# Editing a minibinder against a DUF1569 domain-containing protein

The target is a DUF1569 domain-containing protein from Bacteroidota.

Target sequence: MKNNLSDPASVQQVCKRLDKLTQGHKNLWGRMNPTEMLLHCNLCNTQLLEAHYDVKKPTAKQYIMKLLGLYLKPHFPKNRKGATRNDTAGTVLAIDFDEQLCRCKAILNRIPRHRKPITLPHPVFGSLTNKEWGRAAWKHMDHHLRQFGV

Starting minibinder: MDEEEYEEKKKENKEAVEEIVDEMTLEEVEDLLEAIEKEIKYREKNGGNADRLEFLYFLFKEAYEKKKKKQ

Folding the sequences together gives this model.
């Protein structure tokens, strides 16, 4: 299944793109440096794997936004504000880039092996299936990789 | 689905689309309408069902024209 992190081949392709990233890469938009971006991704992907929430039926707005944002549009919007708990811009002074890169690849490789239903609600789309989350997570990684030209 | 349930679902979708359009610029709605139209044409060419997308296109187009008149 192309461009979906529930597929190990898609994870491998994202990891190859991550291997092109260096600590010195400049962002093309936004406020994060590469290390802050990796920490942000690690926080988001960890929440995906570990969160426990009550699953709620999506609203009509959430469903329509999912159709448009997840499947119709090829990329997430630039400079879209995410959850504040995951905002890492300006916070990384002593974080090791190589450590966060290694962690990022390790966390990504857990996603296709995750069997339990993912209960984390998407802030825009609401409840998603594991397959839908695999798509959303791929688009999120693609967005941040493109942010650094990789 | 009975007629009452169908009409309520139709109203919910219209309200959701209007809410979405209120949060968007006119340019963003124009880009969205183009993207929906391209996907409709793709599905028609490849034997897919485009009925829901055509309904959404109509709702977004209607909301877009209403927003444009207010500016």
């Amino acid at each position: 299944m192309k461009n979906n992190l529930s597929d190990p081949a898609s994870v491998q392709q994202v990891c190859k793109r991550l291997d092109k990233l260096t600590q010195g890469h400049k962002n093309l938009w936004g406020r994060m440096n590469p290390t802050e971006m990796l920490l942000h991704c690690n926080l988001c992907n960890t929440q995906l794997l570990e969160a426990h929430y009550d699953v709620k039926k999506p609203t009509a707005k959430q469903y329509i936004m999912k159709l448009l944002g997840l499947y119709l549009k090829p990329h997430f919007p630039k400079n879209r504000k995410g959850a504040t708990r995951n905002d890492t811009a300006g916070t990384v002074l002593a974080i090791d880039f190589d450590e966060q890169l290694c962690r990022c690849k390790a966390i990504l490789n857990r996603i296709p092996r995750h069997r339990k239903p993912i209960t984390l609600p998407h802030p825009v789309f609401g409840s998603l299936t594991n397959k839908e989350w695999g798509r959303a997570a791929w688009k999120h990684m693609d967005h941040h990789l493109r942010q650094f030209g990789v | 689905m009975d007629e009452e349930e169908y009409e309520e679902k139709k109203k919910e979708n219209k309200e959701a689309v209007e809410e979405i359009v209120d949060e968007m610029t006119l340019e963003e709605v124009e880009d969205l309408l183009e993207a929906i139209e391209k996907e409709i044409k793709y599905r028609e060419k490849n034997g897919g069902n485009a009925d829901r997308l055509e309904f959404l296109y109509f709702l977004f187009k209607e909301a877009y024209e209403k927003k444009k008149k207010k500016q």

Every structure and every effect on binding described here came from computation, and none from an experiment.

## I20Y, E23D and R52K

The first candidate combined I20Y, E23D and R52K, and it underperformed the starting design in silico.

In the binder's first helix, Ile20 had packed against the target's Lys61, Ile64 and Met65, while Glu23 formed a salt bridge with Lys61. Arg52, in the third helix, only grazed the target's Tyr63. The candidate could not be placed reliably on the target. Tyrosine may have been too bulky for the isoleucine's place, or aspartate too short to reach the lysine, but the effects could not be separated.

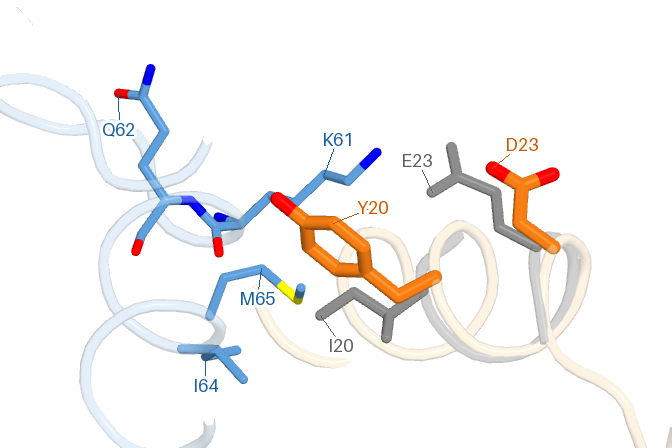
I20Y and E23D, laid onto the earlier pose near the target's Lys61, Ile64 and Met65, with old side chains in gray, new ones in orange and target residues in blue. Dashes in these pictures mark polar contacts in a single prediction; a bond that most other predictions lack is treated as absent in the text.

## E12W, A16H and L56Y

With E12W, A16H and L56Y, the design was less likely to bind than the start, by the model.

Glu12 and Ala16 sat in the binder's first helix, the former brushing the target's Ala60 and the latter resting against Ala60 and Lys61. Leu56, in the third helix, met the target's Ile64. Each edit brought in a larger, aromatic side chain, and no dependable binding arrangement emerged. Crowding was a plausible cause, particularly where a histidine ring replaced alanine's methyl group.

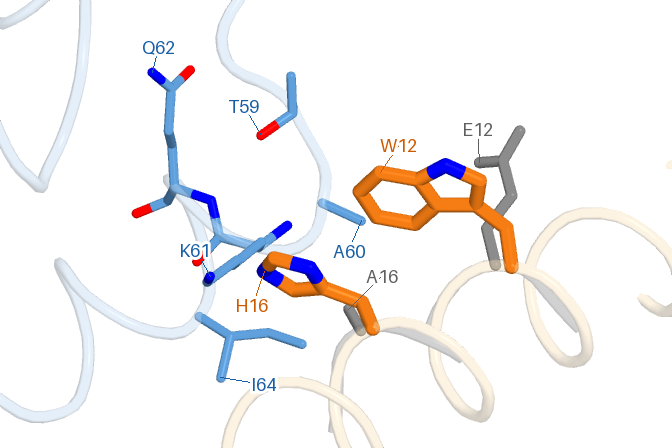
A16H and E12W, overlaid on the earlier pose beside the target's Ala60, Lys61 and Ile64.

## E23N, D31E and I36V

The calculation disfavored the combination of E23N, D31E and I36V, so the starting design remained the current lead.

Asparagine removed the charge that the binder's Glu23 had paired with the target's Lys61. In the second helix, valine trimmed a carbon from Ile36, which had leaned on the target's Leu68, while Asp31 had no lasting contact to lose. The candidate's position on the target was uncertain. A lost charge pair or looser packing could each have contributed.

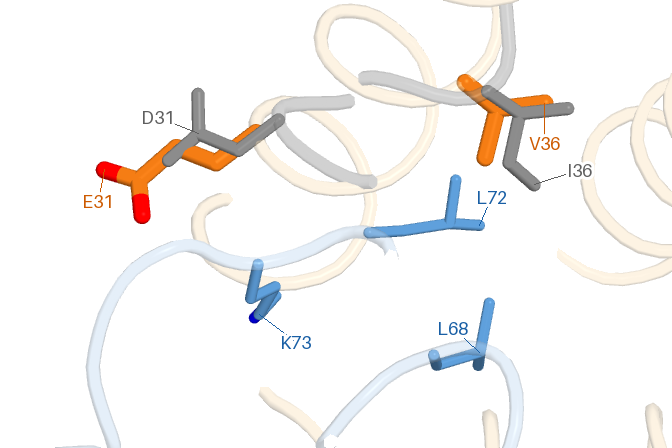
I36V and D31E, with the target's Leu68, Leu72 and Lys73.

## L32Y

L32Y, in the binder's second helix, was expected to give a much stronger binder.

Leu32 had packed against the target's Leu68. Tyrosine kept that contact and also reached Lys73, in a target loop. An aromatic ring can lie against both a leucine and the hydrocarbon stem of a lysine, which probably suited this boundary between greasy and charged surface. Elsewhere, the binder's Glu12 settled against Ala60 and its Met24 against Met65. This candidate became the current lead.

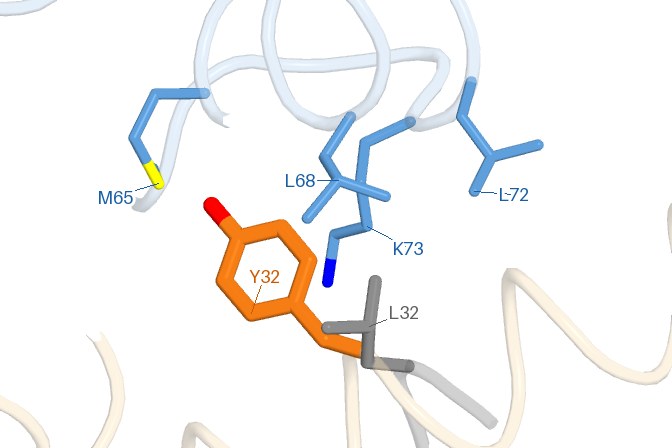
L32Y among the target's Met65, Leu68, Leu72 and Lys73.

## M24E

The next candidate added M24E and outperformed the current lead in silico.

Met24, in the loop between the binder's first two helices, had touched the target's Met65. Glutamate traded that for a salt bridge with the target's Arg80, and the binder's Glu28 gained one with Lys73. The binder's Glu12 lost its packing against Ala60, and its Arg52 lost a hydrogen bond to Tyr63. Pairing acids with the target's basic loop residues apparently outweighed those losses, and M24E was carried forward.

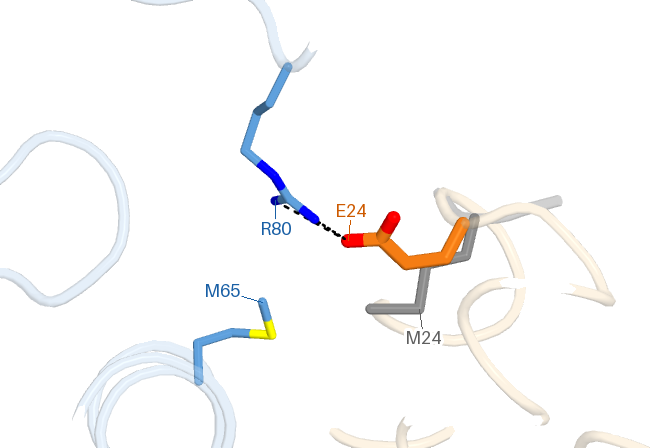
M24E, with the target's Met65 and Arg80.

## A35L

A35L left the design about as likely to bind as the current lead, by the model.

Ala35, in the binder's second helix, already touched the target's Leu72. Leucine preserved that contact and extended to Lys73. There was evidently room for a larger side chain, but the extra contact brought no predicted benefit, and alanine stayed.

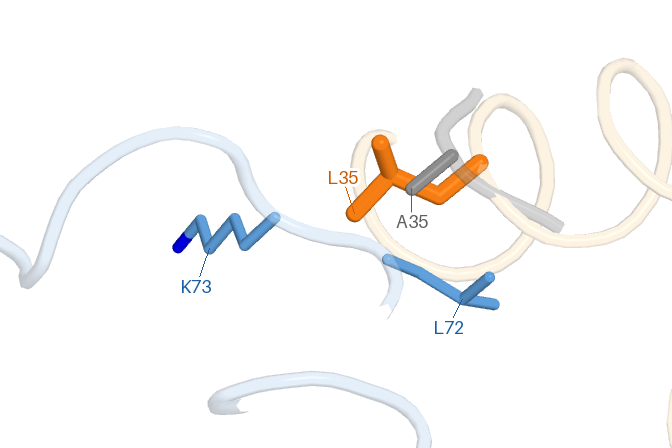
A35L next to the target's Leu72 and Lys73.

## Y32Q

Y32Q was expected to hurt binding severely.

In the current lead, the binder's Tyr32 lay against the target's Leu68 and Lys73 and also hydrogen-bonded to Arg80. With glutamine there, the model found no convincing placement for the binder. Glutamine can form hydrogen bonds but lacks a broad nonpolar face, which suggested that much of tyrosine's value lay in its ring.

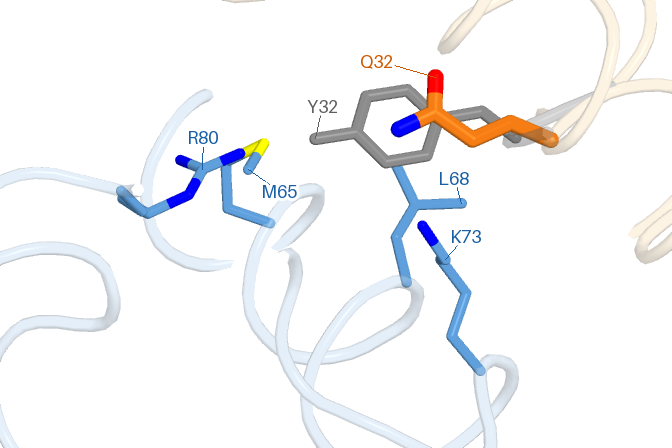
Y32Q, superimposed on the earlier pose with the target's Met65, Leu68, Lys73 and Arg80.

## A16M, E19Q and A35L

A candidate carrying A16M, E19Q and A35L fell far below the current lead in silico.

The binder's Ala16 had fitted against the target's Ala60 and Lys61, and Glu19, a helical turn away, had both packed against Lys61 and formed a salt bridge with it. Ala35 had touched Leu72. No trustworthy arrangement of the complex remained. Since A35L alone had been neutral, suspicion fell on the first helix, where methionine may have crowded the target and glutamine removed a charge. Neither edit was tested alone.

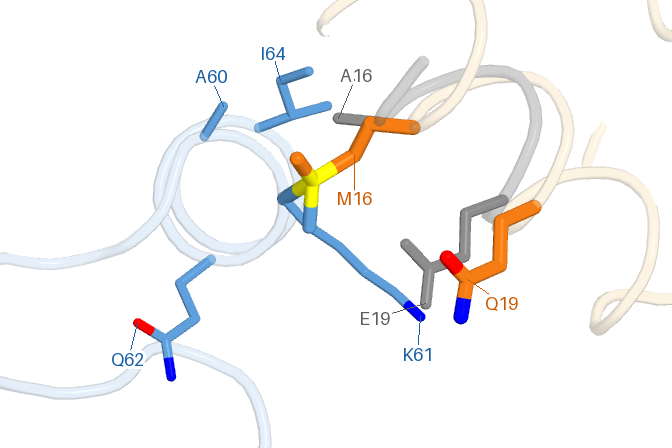
A16M and E19Q near the target's Ala60, Lys61 and Ile64.

## Y32N

The calculation strongly disfavored Y32N.

Asparagine still touched the target's Leu68 and made a hydrogen bond to Lys73, but tyrosine's packing on Lys73 and its bond to Arg80 were gone. Contacts shifted further away too. The binder's Ile20 came off Ile64 and Met65, and its Glu19 lost the salt bridge to Lys61, while Glu24 picked up that lysine. As with glutamine, an amide seemed a poor substitute for the ring, which may have helped seat the first helix as well.

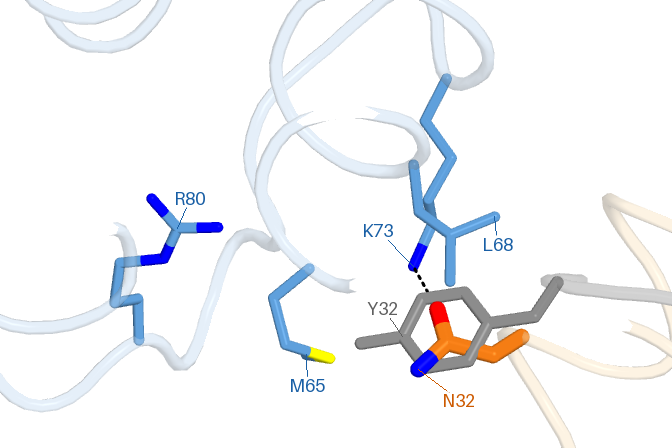
Y32N, with the target's Met65, Leu68, Lys73 and Arg80.

## D22A, E28M and D31E

Together, D22A, E28M and D31E were expected to make a stronger binder than the current lead.

In the binder's second helix, Glu28 had held a salt bridge with the target's Lys73, which Asp31 hardly reached. Now the longer Glu31 took over that bridge, and Met28 packed against the target's Pro77. Position 22, in the first helix, made no steady contact before or after.

The gain plausibly came from keeping a partner for the lysine while adding nonpolar contact with the proline, though no single edit could be credited. D31E had also appeared in an earlier, disfavored combination, so its value may have depended on its neighbors. All three edits entered the current lead.

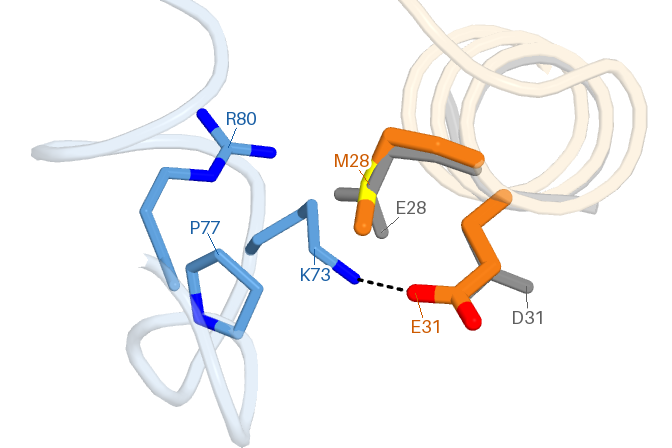
E28M and D31E beside the target's Lys73, Pro77 and Arg80.

## I36L

The calculation had no real preference between I36L and the current lead.

Ile36, in the binder's second helix, packed against the target's Leu68, and leucine touched both Leu68 and Leu72. The two side chains are equal in size and similarly hydrophobic, so either probably covered this patch adequately. Isoleucine was retained.

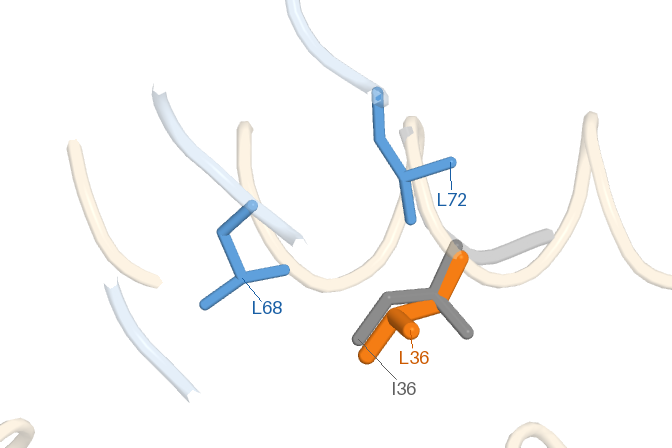
I36L against the target's Leu68 and Leu72.

## E39R

E39R was expected neither to help nor to hurt, and it was not kept.

Glu39, further along the binder's second helix, rested on the target's Leu72. Arginine did the same and added a hydrogen bond to the backbone of Tyr71. Tolerance of a reversed charge suggested that the contact relied on the hydrocarbon stem both residues share. The new bond may have offered little over bonding to water.

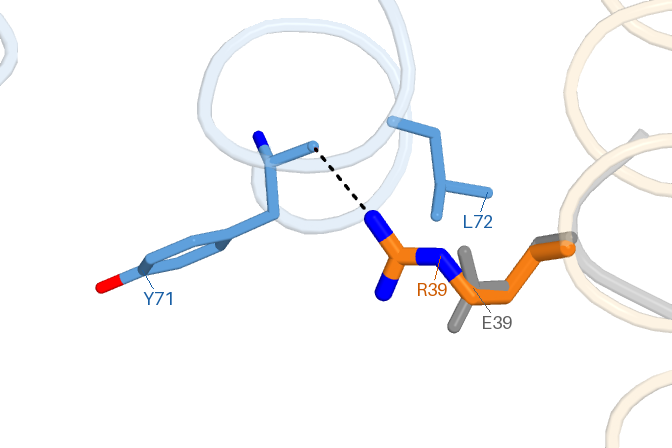
E39R, with the target's Tyr71 and Leu72.

## R43N

In silico, R43N performed on a par with the current lead.

Neither arginine nor asparagine at this position in the binder's second helix made lasting contact with the target, which fitted the unchanged outcome. Arg43 stayed.

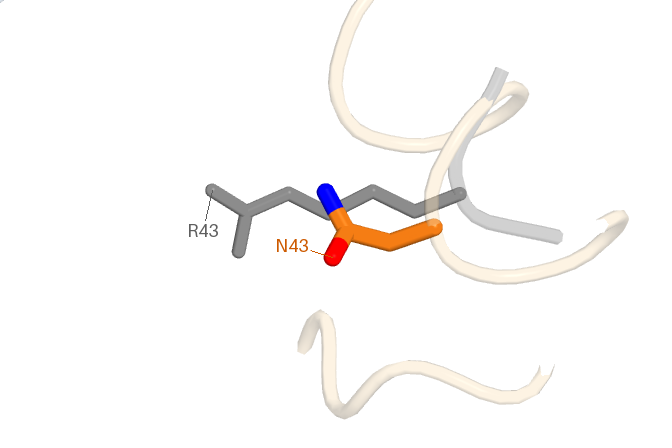
R43N, with no target residue close enough to be drawn.

## N13Q

With N13Q, the predicted likelihood of binding was essentially unchanged.

Asn13, in the binder's first helix, only skimmed the target's Ala60 and Ile64, and glutamine skimmed Ile64 alone. Lengthening an amide at the interface's edge seemed to matter little, and the edit was left out.

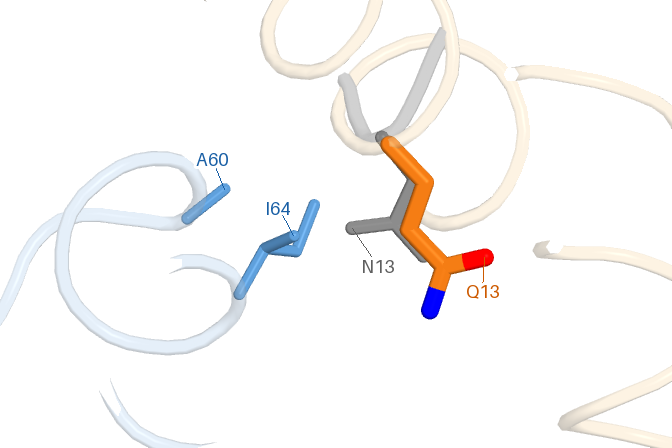
N13Q near the target's Ala60 and Ile64.

## L56M

L56M was expected to bind about as well as the current lead.

Both leucine and methionine reached from the binder's third helix to the target's Ile64. A flexible hydrophobic side chain of similar size could apparently do the same job, and Leu56 was retained.

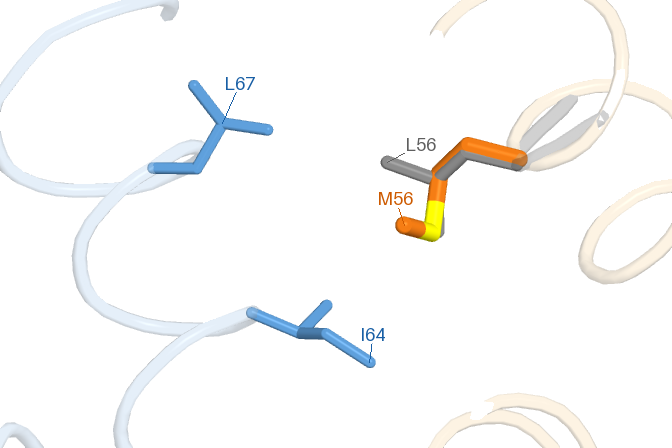
L56M, with the target's Ile64 and Leu67.

## E19D

E19D came out level with the current lead in the calculation and was not adopted.

The shorter aspartate, in the binder's first helix, still packed against the target's Lys61 but lost glutamate's salt bridge to it. That bridge therefore looked dispensable, perhaps because the binder's Glu23 also paired with the lysine and position 19 remained negatively charged.

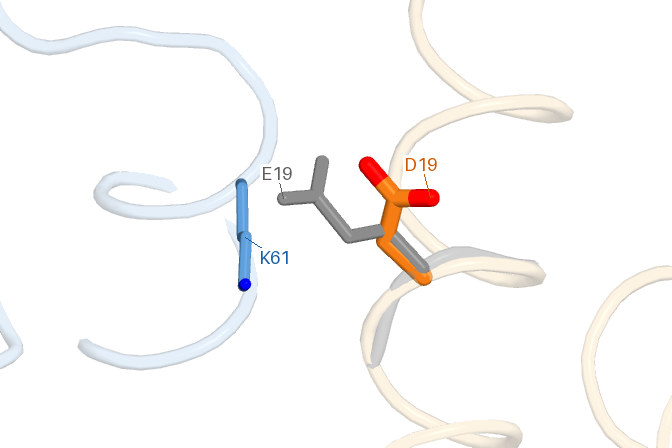
E19D beside the target's Lys61.

## The final design

The best design carried D22A, M24E, E28M, D31E and L32Y. It was far more likely to bind than the start, by the model, and its interface was predicted with confidence.

Final sequence: MDEEEYEEKKKENKEAVEEIVAEETLEMVEEYLEAIEKEIKYREKNGGNADRLEFLYFLFKEAYEKKKKKQ

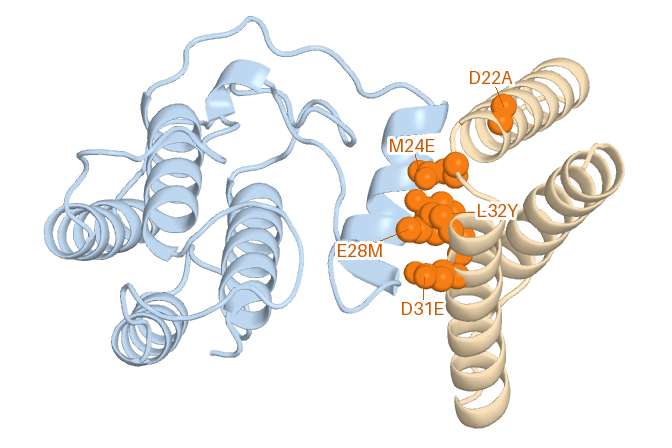
The whole final complex, with the target in pale blue, the binder in pale orange and the side chains that differ from the start as orange spheres.

## What this target wants from a binder

The predictions favored nonpolar cover for the target's Ile64, Met65, Leu68 and Leu72, supplied by the binder's Ile20, Tyr32, Ala35, Ile36, Leu56 and Phe60, along with the stem of Glu39. The clearest preference was for tyrosine at position 32, spanning Leu68 and Lys73. It far outperformed leucine in silico, and both amides were strongly disfavored there.

Around that core, the calculation favored acids facing the target's basic residues: Glu24 for Arg80, Glu31 for Lys73, and Glu19 and Glu23 for Lys61, although aspartate also served at 19. Methionine at 28, against Pro77, was favored as part of a group of edits.

The predictions argued for caution about adding bulk at binder positions 16 and 20 or removing charge at 19 and 23, though that evidence came only from combined edits. They gave no reason to chase extra contacts at 35, 36 or 39, and were indifferent to the swaps tried at 13, 43 and, with methionine, 56.